Side-chain replacements in a minibinder against a Haloarcula copper-binding protein

The surface this binder covers is a helical face of a four-helix bundle copper-binding protein from Haloarcula. It mixes leucines and valines with charged and polar side chains, and the 76-residue minibinder lies against it mainly through its second and third helices. All structures here are computed, and every change in binding reflects how a prediction model rates the variant's interface, with nothing measured.

Target sequence: MSQPLTDAAHLSERERECLELCRHAVEVCEWCADECAGLDGMTECVRHCRDVTDVASLHCKLLARGSAHREALAGLCATVCRQCAEECRQHDHDHCRACAEVLSECAEACESMVK

Starting binder sequence: VDEEEEDFFGEDDELYNIIMDFLDDEDADDPEVQLVLFRVARRAGLLRGSSPRSRRLRRAFRRRFAGNPRLLALLA

In the starting model, binder helix 2 uses Glu11, Glu14, Leu15, Ile18 and Phe22 to cover the target from His69 to Gln83. Binder helix 3 uses Glu32, Val33, Val36, Arg39, Val40 and Arg43 along the stretch from target Arg47 to Arg65. In the loop between them, Asp27 and Asp30 reach target His69 and Arg65 respectively. All replacements are in the binder, and each mutant is made from, and compared with, the best design so far.

The first mutant, p.Glu11Lys/p.Ile18Ala/p.Val36His, ranks far worse. Originally, Glu11 lies against target Gln83 and shares a backbone hydrogen bond with it, Ile18 rests on Leu76 and Thr79, and Val36 sits against Asp54, Val55 and Leu58. The mutant has no reliable placement, so its contacts cannot be read. Lysine might be expected to suit the nearby target Glu86, but alanine removes nonpolar bulk and histidine puts a polar ring on a largely greasy patch. Their separate effects are unknown.

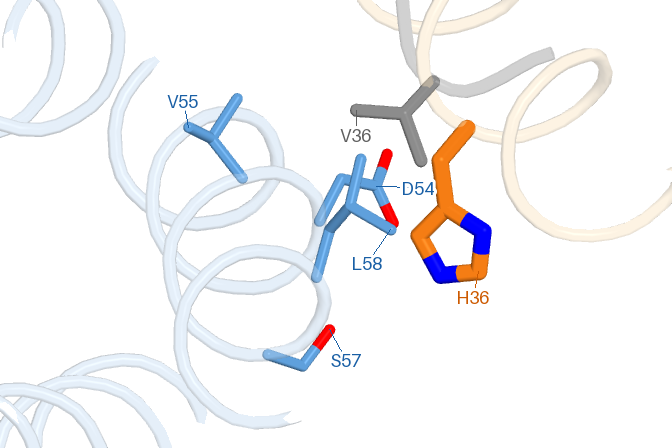
The site of p.Val36His with target Asp54, Val55, Ser57 and Leu58, with the old side chain gray, the new one orange and target residues blue. Here and below, any dashes link polar atoms that lie close in one sampled model; only those that persist from model to model count as bonds in the text.

With p.Glu32Asp/p.Val33Thr/p.Val40Ala, the modelled interaction gets much weaker. Glu32 normally forms salt bridges with target Lys61 and Arg65 and, like Val33, leans on Leu58, while Val40 lies against Asp51. No dependable binding arrangement emerges for the mutant. These replacements look mild, yet they shorten an acid, make a nonpolar side chain polar and trim another to a methyl group, all along one helix.

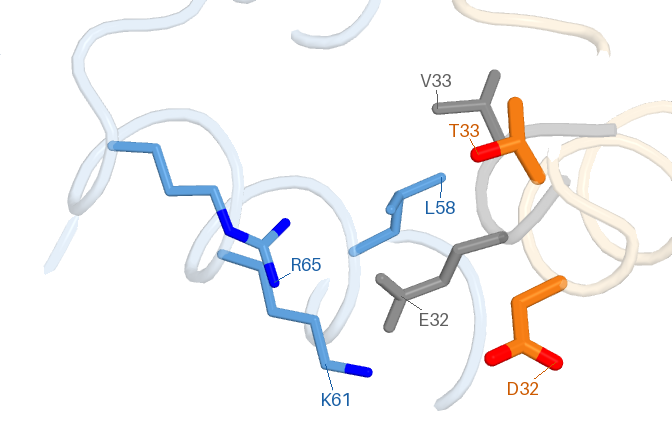
The replacements p.Glu32Asp and p.Val33Thr beside target Leu58, Lys61 and Arg65.

The combination p.Glu14His/p.Glu32Asp/p.Arg43Lys is expected to be a much weaker binder. It alters three salt-bridging residues. Glu14 pairs with target Arg82 and hydrogen-bonds to Thr79, Glu32 pairs with Lys61 and Arg65, and Arg43 pairs with Asp51 and Asp54 while lying along Arg47 and Arg50. The mutant's position on the target is uncertain. Aspartate and lysine preserve charge but change reach and geometry, and histidine removes a negative charge, so any of the three could contribute.

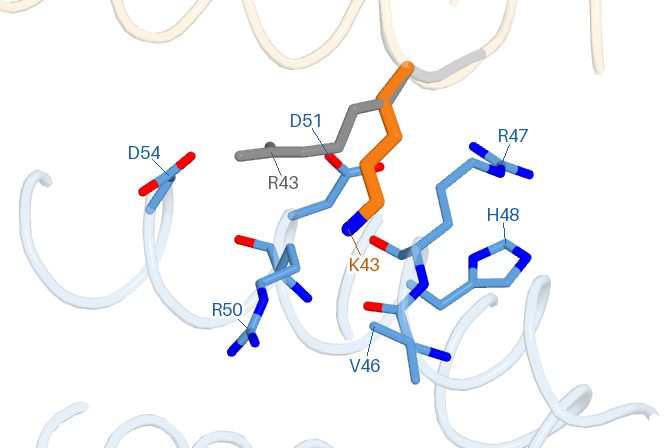
The p.Arg43Lys variant laid onto the earlier design's pose, near target Arg47, Arg50, Asp51 and Asp54.

On its own, p.Val40Ala ranks far worse. The contact between Val40 and target Asp51 looks modest, yet the prediction no longer settles on a complex once two methyl groups are gone. Valine probably fills a small space between the helices that alanine leaves open. This replacement could therefore account for the earlier triple mutant containing it, although that does not clear the other two.

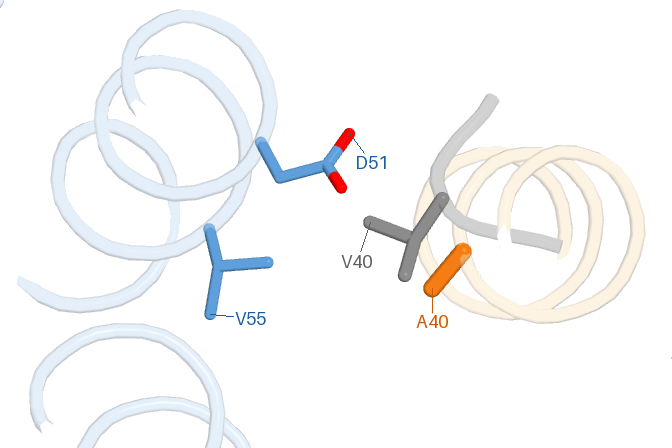
The site of p.Val40Ala next to target Asp51 and Val55.

Next comes p.Leu15Gln, and the modelled interaction gets far weaker. Leu15 rests against target Gln83, whereas the glutamine variant cannot be placed with confidence. A polar neighbour does not necessarily call for a polar partner. Leucine can cover the hydrocarbon part of a glutamine side chain, and an amide in its place may be partly buried without satisfying its hydrogen bonds.

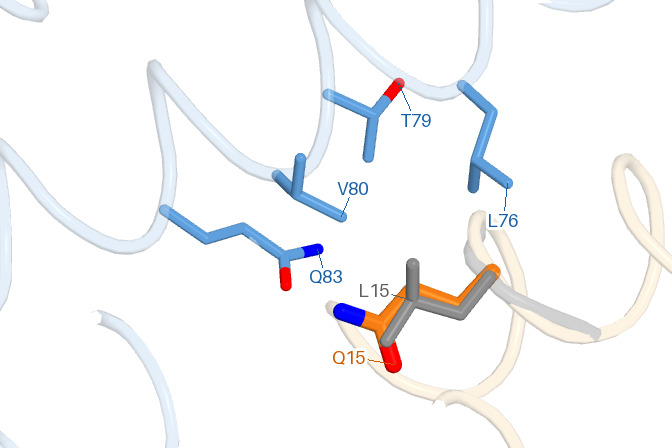
The p.Leu15Gln variant laid onto the earlier design's pose, with target Leu76, Thr79, Val80 and Gln83.

For p.Arg39Lys, the ranking is essentially unchanged. Arg39 forms a salt bridge with target Asp54, and lysine only grazes that residue. The bridge appears dispensable, at least while the positive charge stays, perhaps because Arg43 also serves Asp54. With no gain, the starting design is kept.

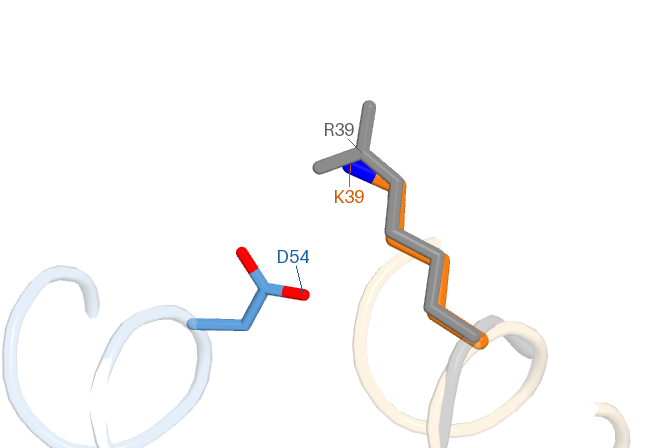
The replacement p.Arg39Lys beside target Asp54.

The mutant p.Arg43Tyr is expected to bind much more weakly. Arginine at this position bridges target Asp51 and Asp54, and with tyrosine there is no trustworthy model of the complex. Tyrosine is large and can donate a hydrogen bond, but it is neutral and its ring is rigid. Size alone is apparently no substitute for a flexible, charged side chain between two carboxylates.

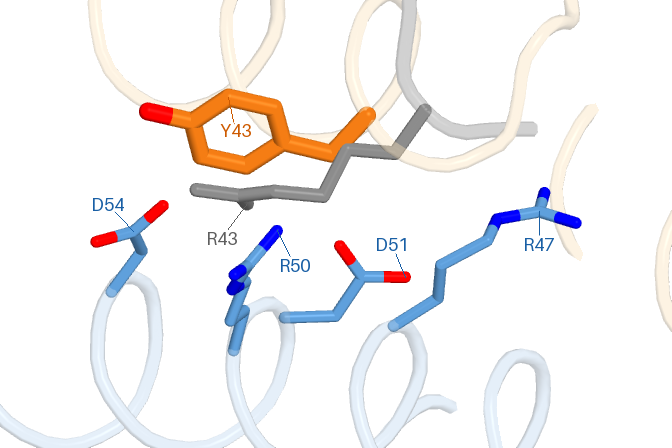
The site of p.Arg43Tyr among target Arg47, Arg50, Asp51 and Asp54.

Combining p.Glu14Phe/p.Glu32Gln/p.Arg43Asn gives a design that ranks much worse. The side chains that paired with target Arg82, with Lys61 and Arg65, and with Asp51 and Asp54 all become neutral, and the docking becomes uncertain. Amides can still form hydrogen bonds, but they lack the full charge attraction. Losing that attraction across the interface is a plausible cause, though no one position can be singled out.

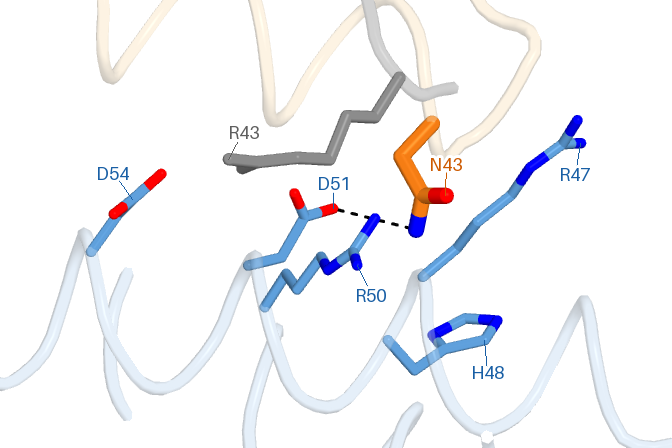
The replacement p.Arg43Asn with target Arg47, His48, Arg50, Asp51 and Asp54.

The modelled interaction is far weaker with p.Glu14Ile/p.Val36Glu/p.Arg43Gln. Isoleucine cannot reproduce the bridge from Glu14 to target Arg82, and glutamine lacks the charge that Arg43 offers the two aspartates. Glutamate at 36 also puts an acid where valine touched target Asp54, Val55 and Leu58, risking both repulsion and a buried charge. With no reliable complex to inspect, these remain chemical inferences.

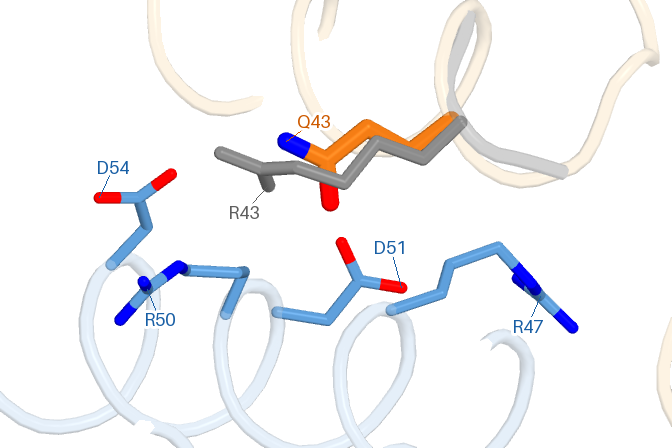
The p.Arg43Gln variant laid onto the earlier design's pose, near target Arg47, Arg50, Asp51 and Asp54.

The charge reversal p.Glu32Lys ranks far worse. Glutamate bridges target Lys61 and Arg65 and touches Leu58. Lysine loses those contacts and puts its own positive charge close to Lys61. Trading attraction for repulsion is the likely explanation, and it suggests that this basic patch prefers an acidic partner.

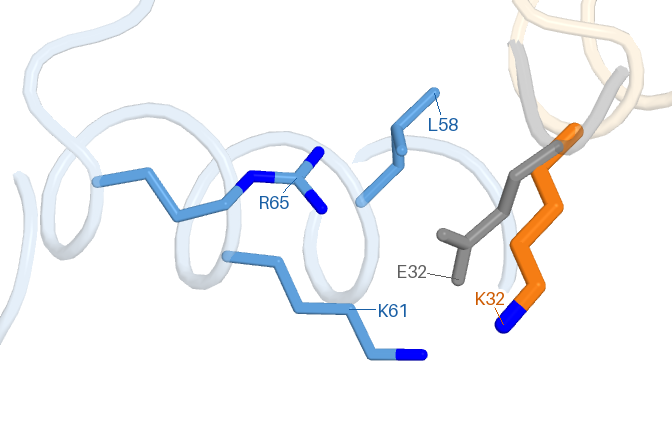
The replacement p.Glu32Lys facing target Leu58, Lys61 and Arg65.

A much weaker binder is predicted for p.Val40Tyr. In place of valine's contact with target Asp51, the model offers no convincing arrangement. Tyrosine may simply be too large for the space. Since alanine also fares badly here, position 40 appears to need a side chain of closely matched size.

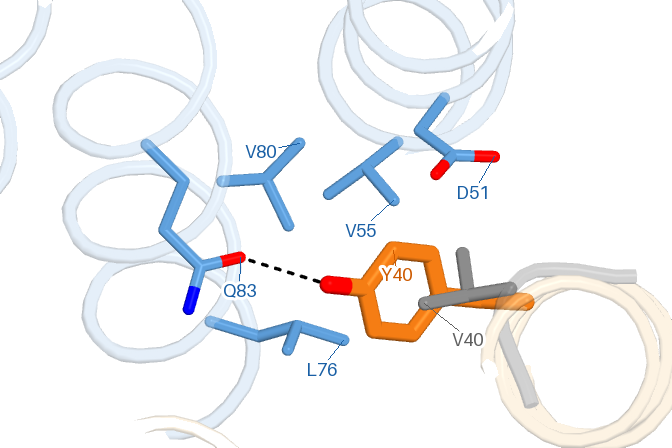
The site of p.Val40Tyr with target Asp51, Val55, Leu76, Val80 and Gln83.

With p.Arg43His, the design ranks much worse. Histidine still touches target Asp51 and hydrogen-bonds to it, but both salt bridges and the contacts with Arg47 and Arg50 disappear. Helix 2 changes too: Glu11 loses its backbone hydrogen bond to target Gln83, and Glu14 loses its packing on Thr79 and its bridge to Arg82. The shorter, mostly neutral ring may let the whole binder shift.

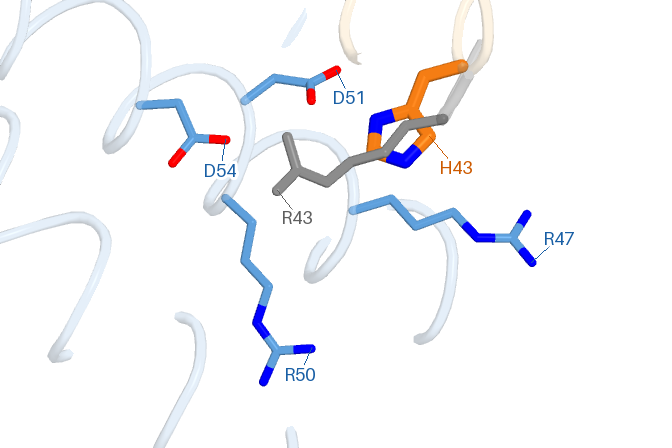
The replacement p.Arg43His among target Arg47, Arg50, Asp51 and Asp54.

The mutant p.Val33Ile ranks better. Valine touches target Leu58, whereas isoleucine, one carbon longer, reaches His69. Binder Asp27 also comes to rest against His69, while Asp30 loses its salt bridge to target Arg65. The extra nonpolar reach probably improves the fit enough to offset that loss, while keeping valine's branched shape. This becomes the best design so far, and Ile33 is carried forward.

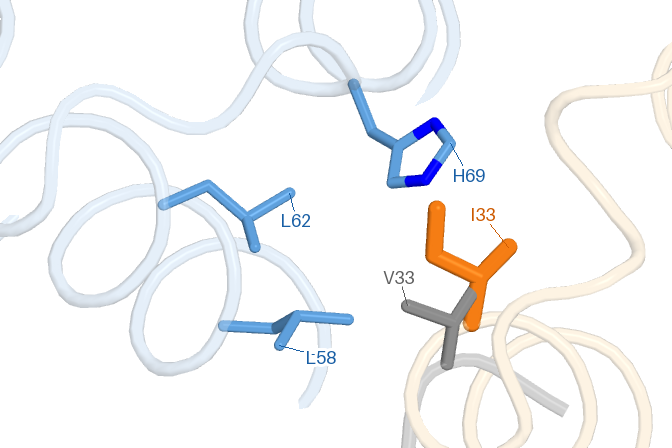
The replacement p.Val33Ile with target Leu58, Leu62 and His69.

Adding p.Val1Gly/p.Glu4Asp/p.Ala28Val makes the modelled interaction stronger. Positions 1 and 4 have no persistent target contact before or after. In the loop, Ala28 has none either, but Val28 settles against target His69 while Asp27 gives up its packing there. A nonpolar side chain covering the histidine ring is a plausible source of the gain, but Val28 is not tested alone and cannot be given the credit. All three replacements join Ile33 in the best design so far.

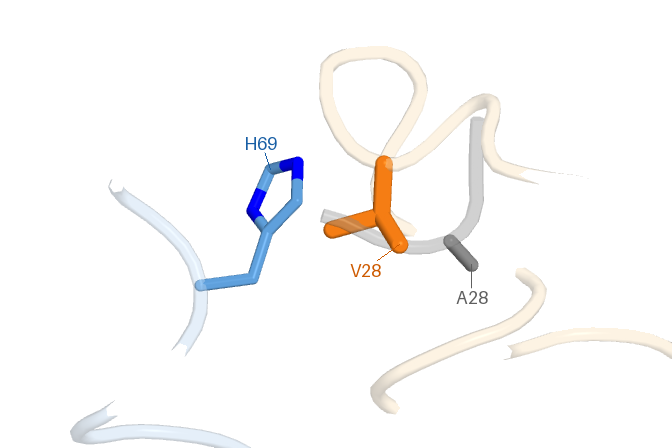
The replacement p.Ala28Val beside target His69.

Against that design, p.Glu11Gln/p.Leu37Val/p.Arg43Val ranks far worse. Beforehand, Glu11 contacts target Gln83, Leu37 just brushes Leu76, and Arg43 bridges Asp51 and Asp54. Afterwards the binder has no well-defined placement. Glutamine would remove the like-charge pairing with target Glu86, but any benefit is hidden. The single replacements at 43 make the loss of arginine the leading suspect, without excluding the others.

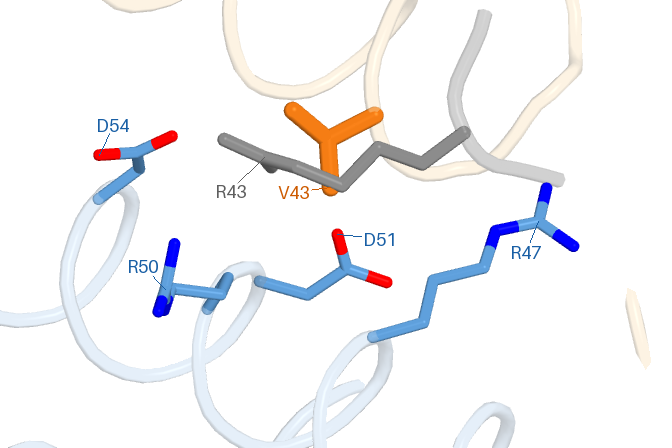
The site of p.Arg43Val with target Arg47, Arg50, Asp51 and Asp54.

The mutant p.Arg53Lys/p.Arg56Ala/p.Gly67His ranks about the same. Positions 53 and 56 lie in binder helix 4 and position 67 in a loop, and none keeps a contact with the target in either version. That probably explains why even losing a charge and adding a ring make little difference. These replacements are not kept.

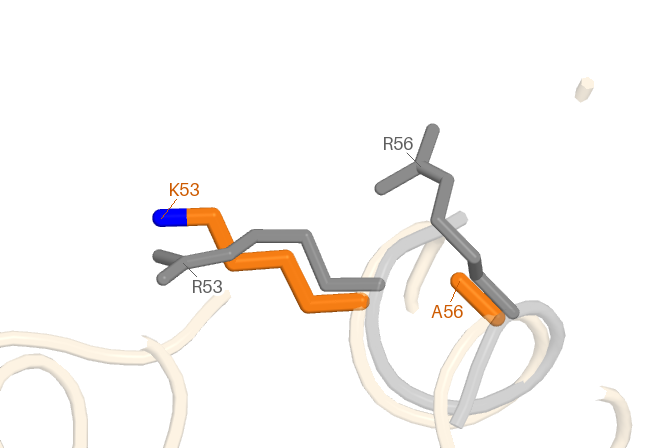
The replacements p.Arg53Lys and p.Arg56Ala, with no target residue close enough to be drawn.

With p.Arg43Gly, a far weaker binder is expected. Only a glancing contact with target Arg47 remains, and the bridges to Asp51 and Asp54 are gone. Glycine may also loosen helix 3. However, tyrosine and histidine fare poorly here as well, so the common explanation is more likely the loss of arginine's charge and reach.

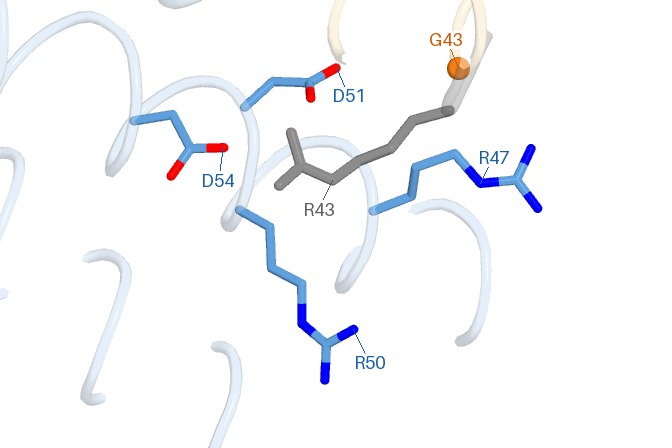
The site of p.Arg43Gly near target Arg47, Arg50, Asp51 and Asp54.

Tested alone, p.Arg56Ala leaves the modelled interaction about level. Neither arginine nor alanine at this helix 4 position makes a lasting target contact, consistent with the triple mutant that includes it. An arginine evidently matters according to what it faces. The best design so far stays as it is.

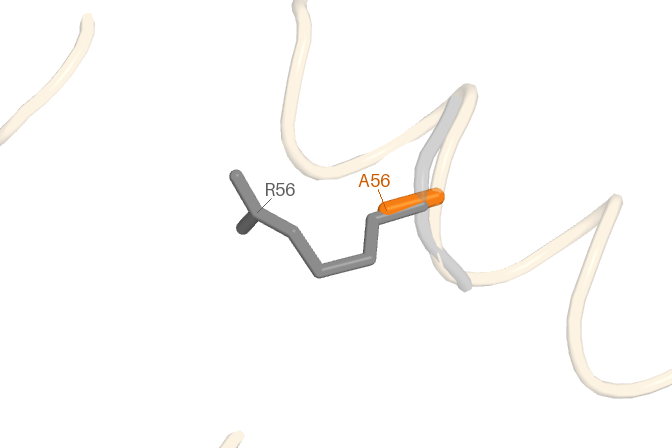
The replacement p.Arg56Ala, with no target residue near enough to be drawn.

The overall best design is p.Val1Gly/p.Glu4Asp/p.Ala28Val/p.Val33Ile. It ranks better than the start and has a confidently predicted interface, in which Ile33 touches target Leu58, Leu62 and His69, and Val28 also covers His69.

Final binder sequence: GDEDEEDFFGEDDELYNIIMDFLDDEDVDDPEIQLVLFRVARRAGLLRGSSPRSRRLRRAFRRRFAGNPRLLALLA

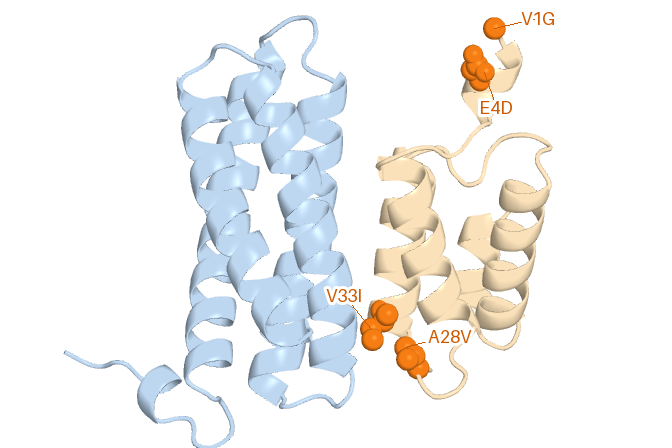
The whole final complex, with the target pale blue, the binder pale orange and side chains that differ from the start as orange spheres.

For this target, the predictions favor close nonpolar packing flanked by matched charges. On binder helix 3, they favor arginine at 43 for target Asp51 and Asp54, glutamate at 32 for Lys61 and Arg65, and valine at 40, while position 39 accepts lysine as well as arginine. Near target Leu58, Leu62 and His69, isoleucine at 33 is preferred to valine, and valine at 28 may help. On helix 2, leucine at 15 is favored against Gln83. Glu11, Glu14, Ile18 and Val36 are worth keeping on weaker evidence, since they change only in combinations, and Phe22, which covers target Ala72 and Leu73, is untested. The predictions argue against replacing Arg43, putting a positive charge at 32, making position 15 polar, or going much smaller or larger at 40.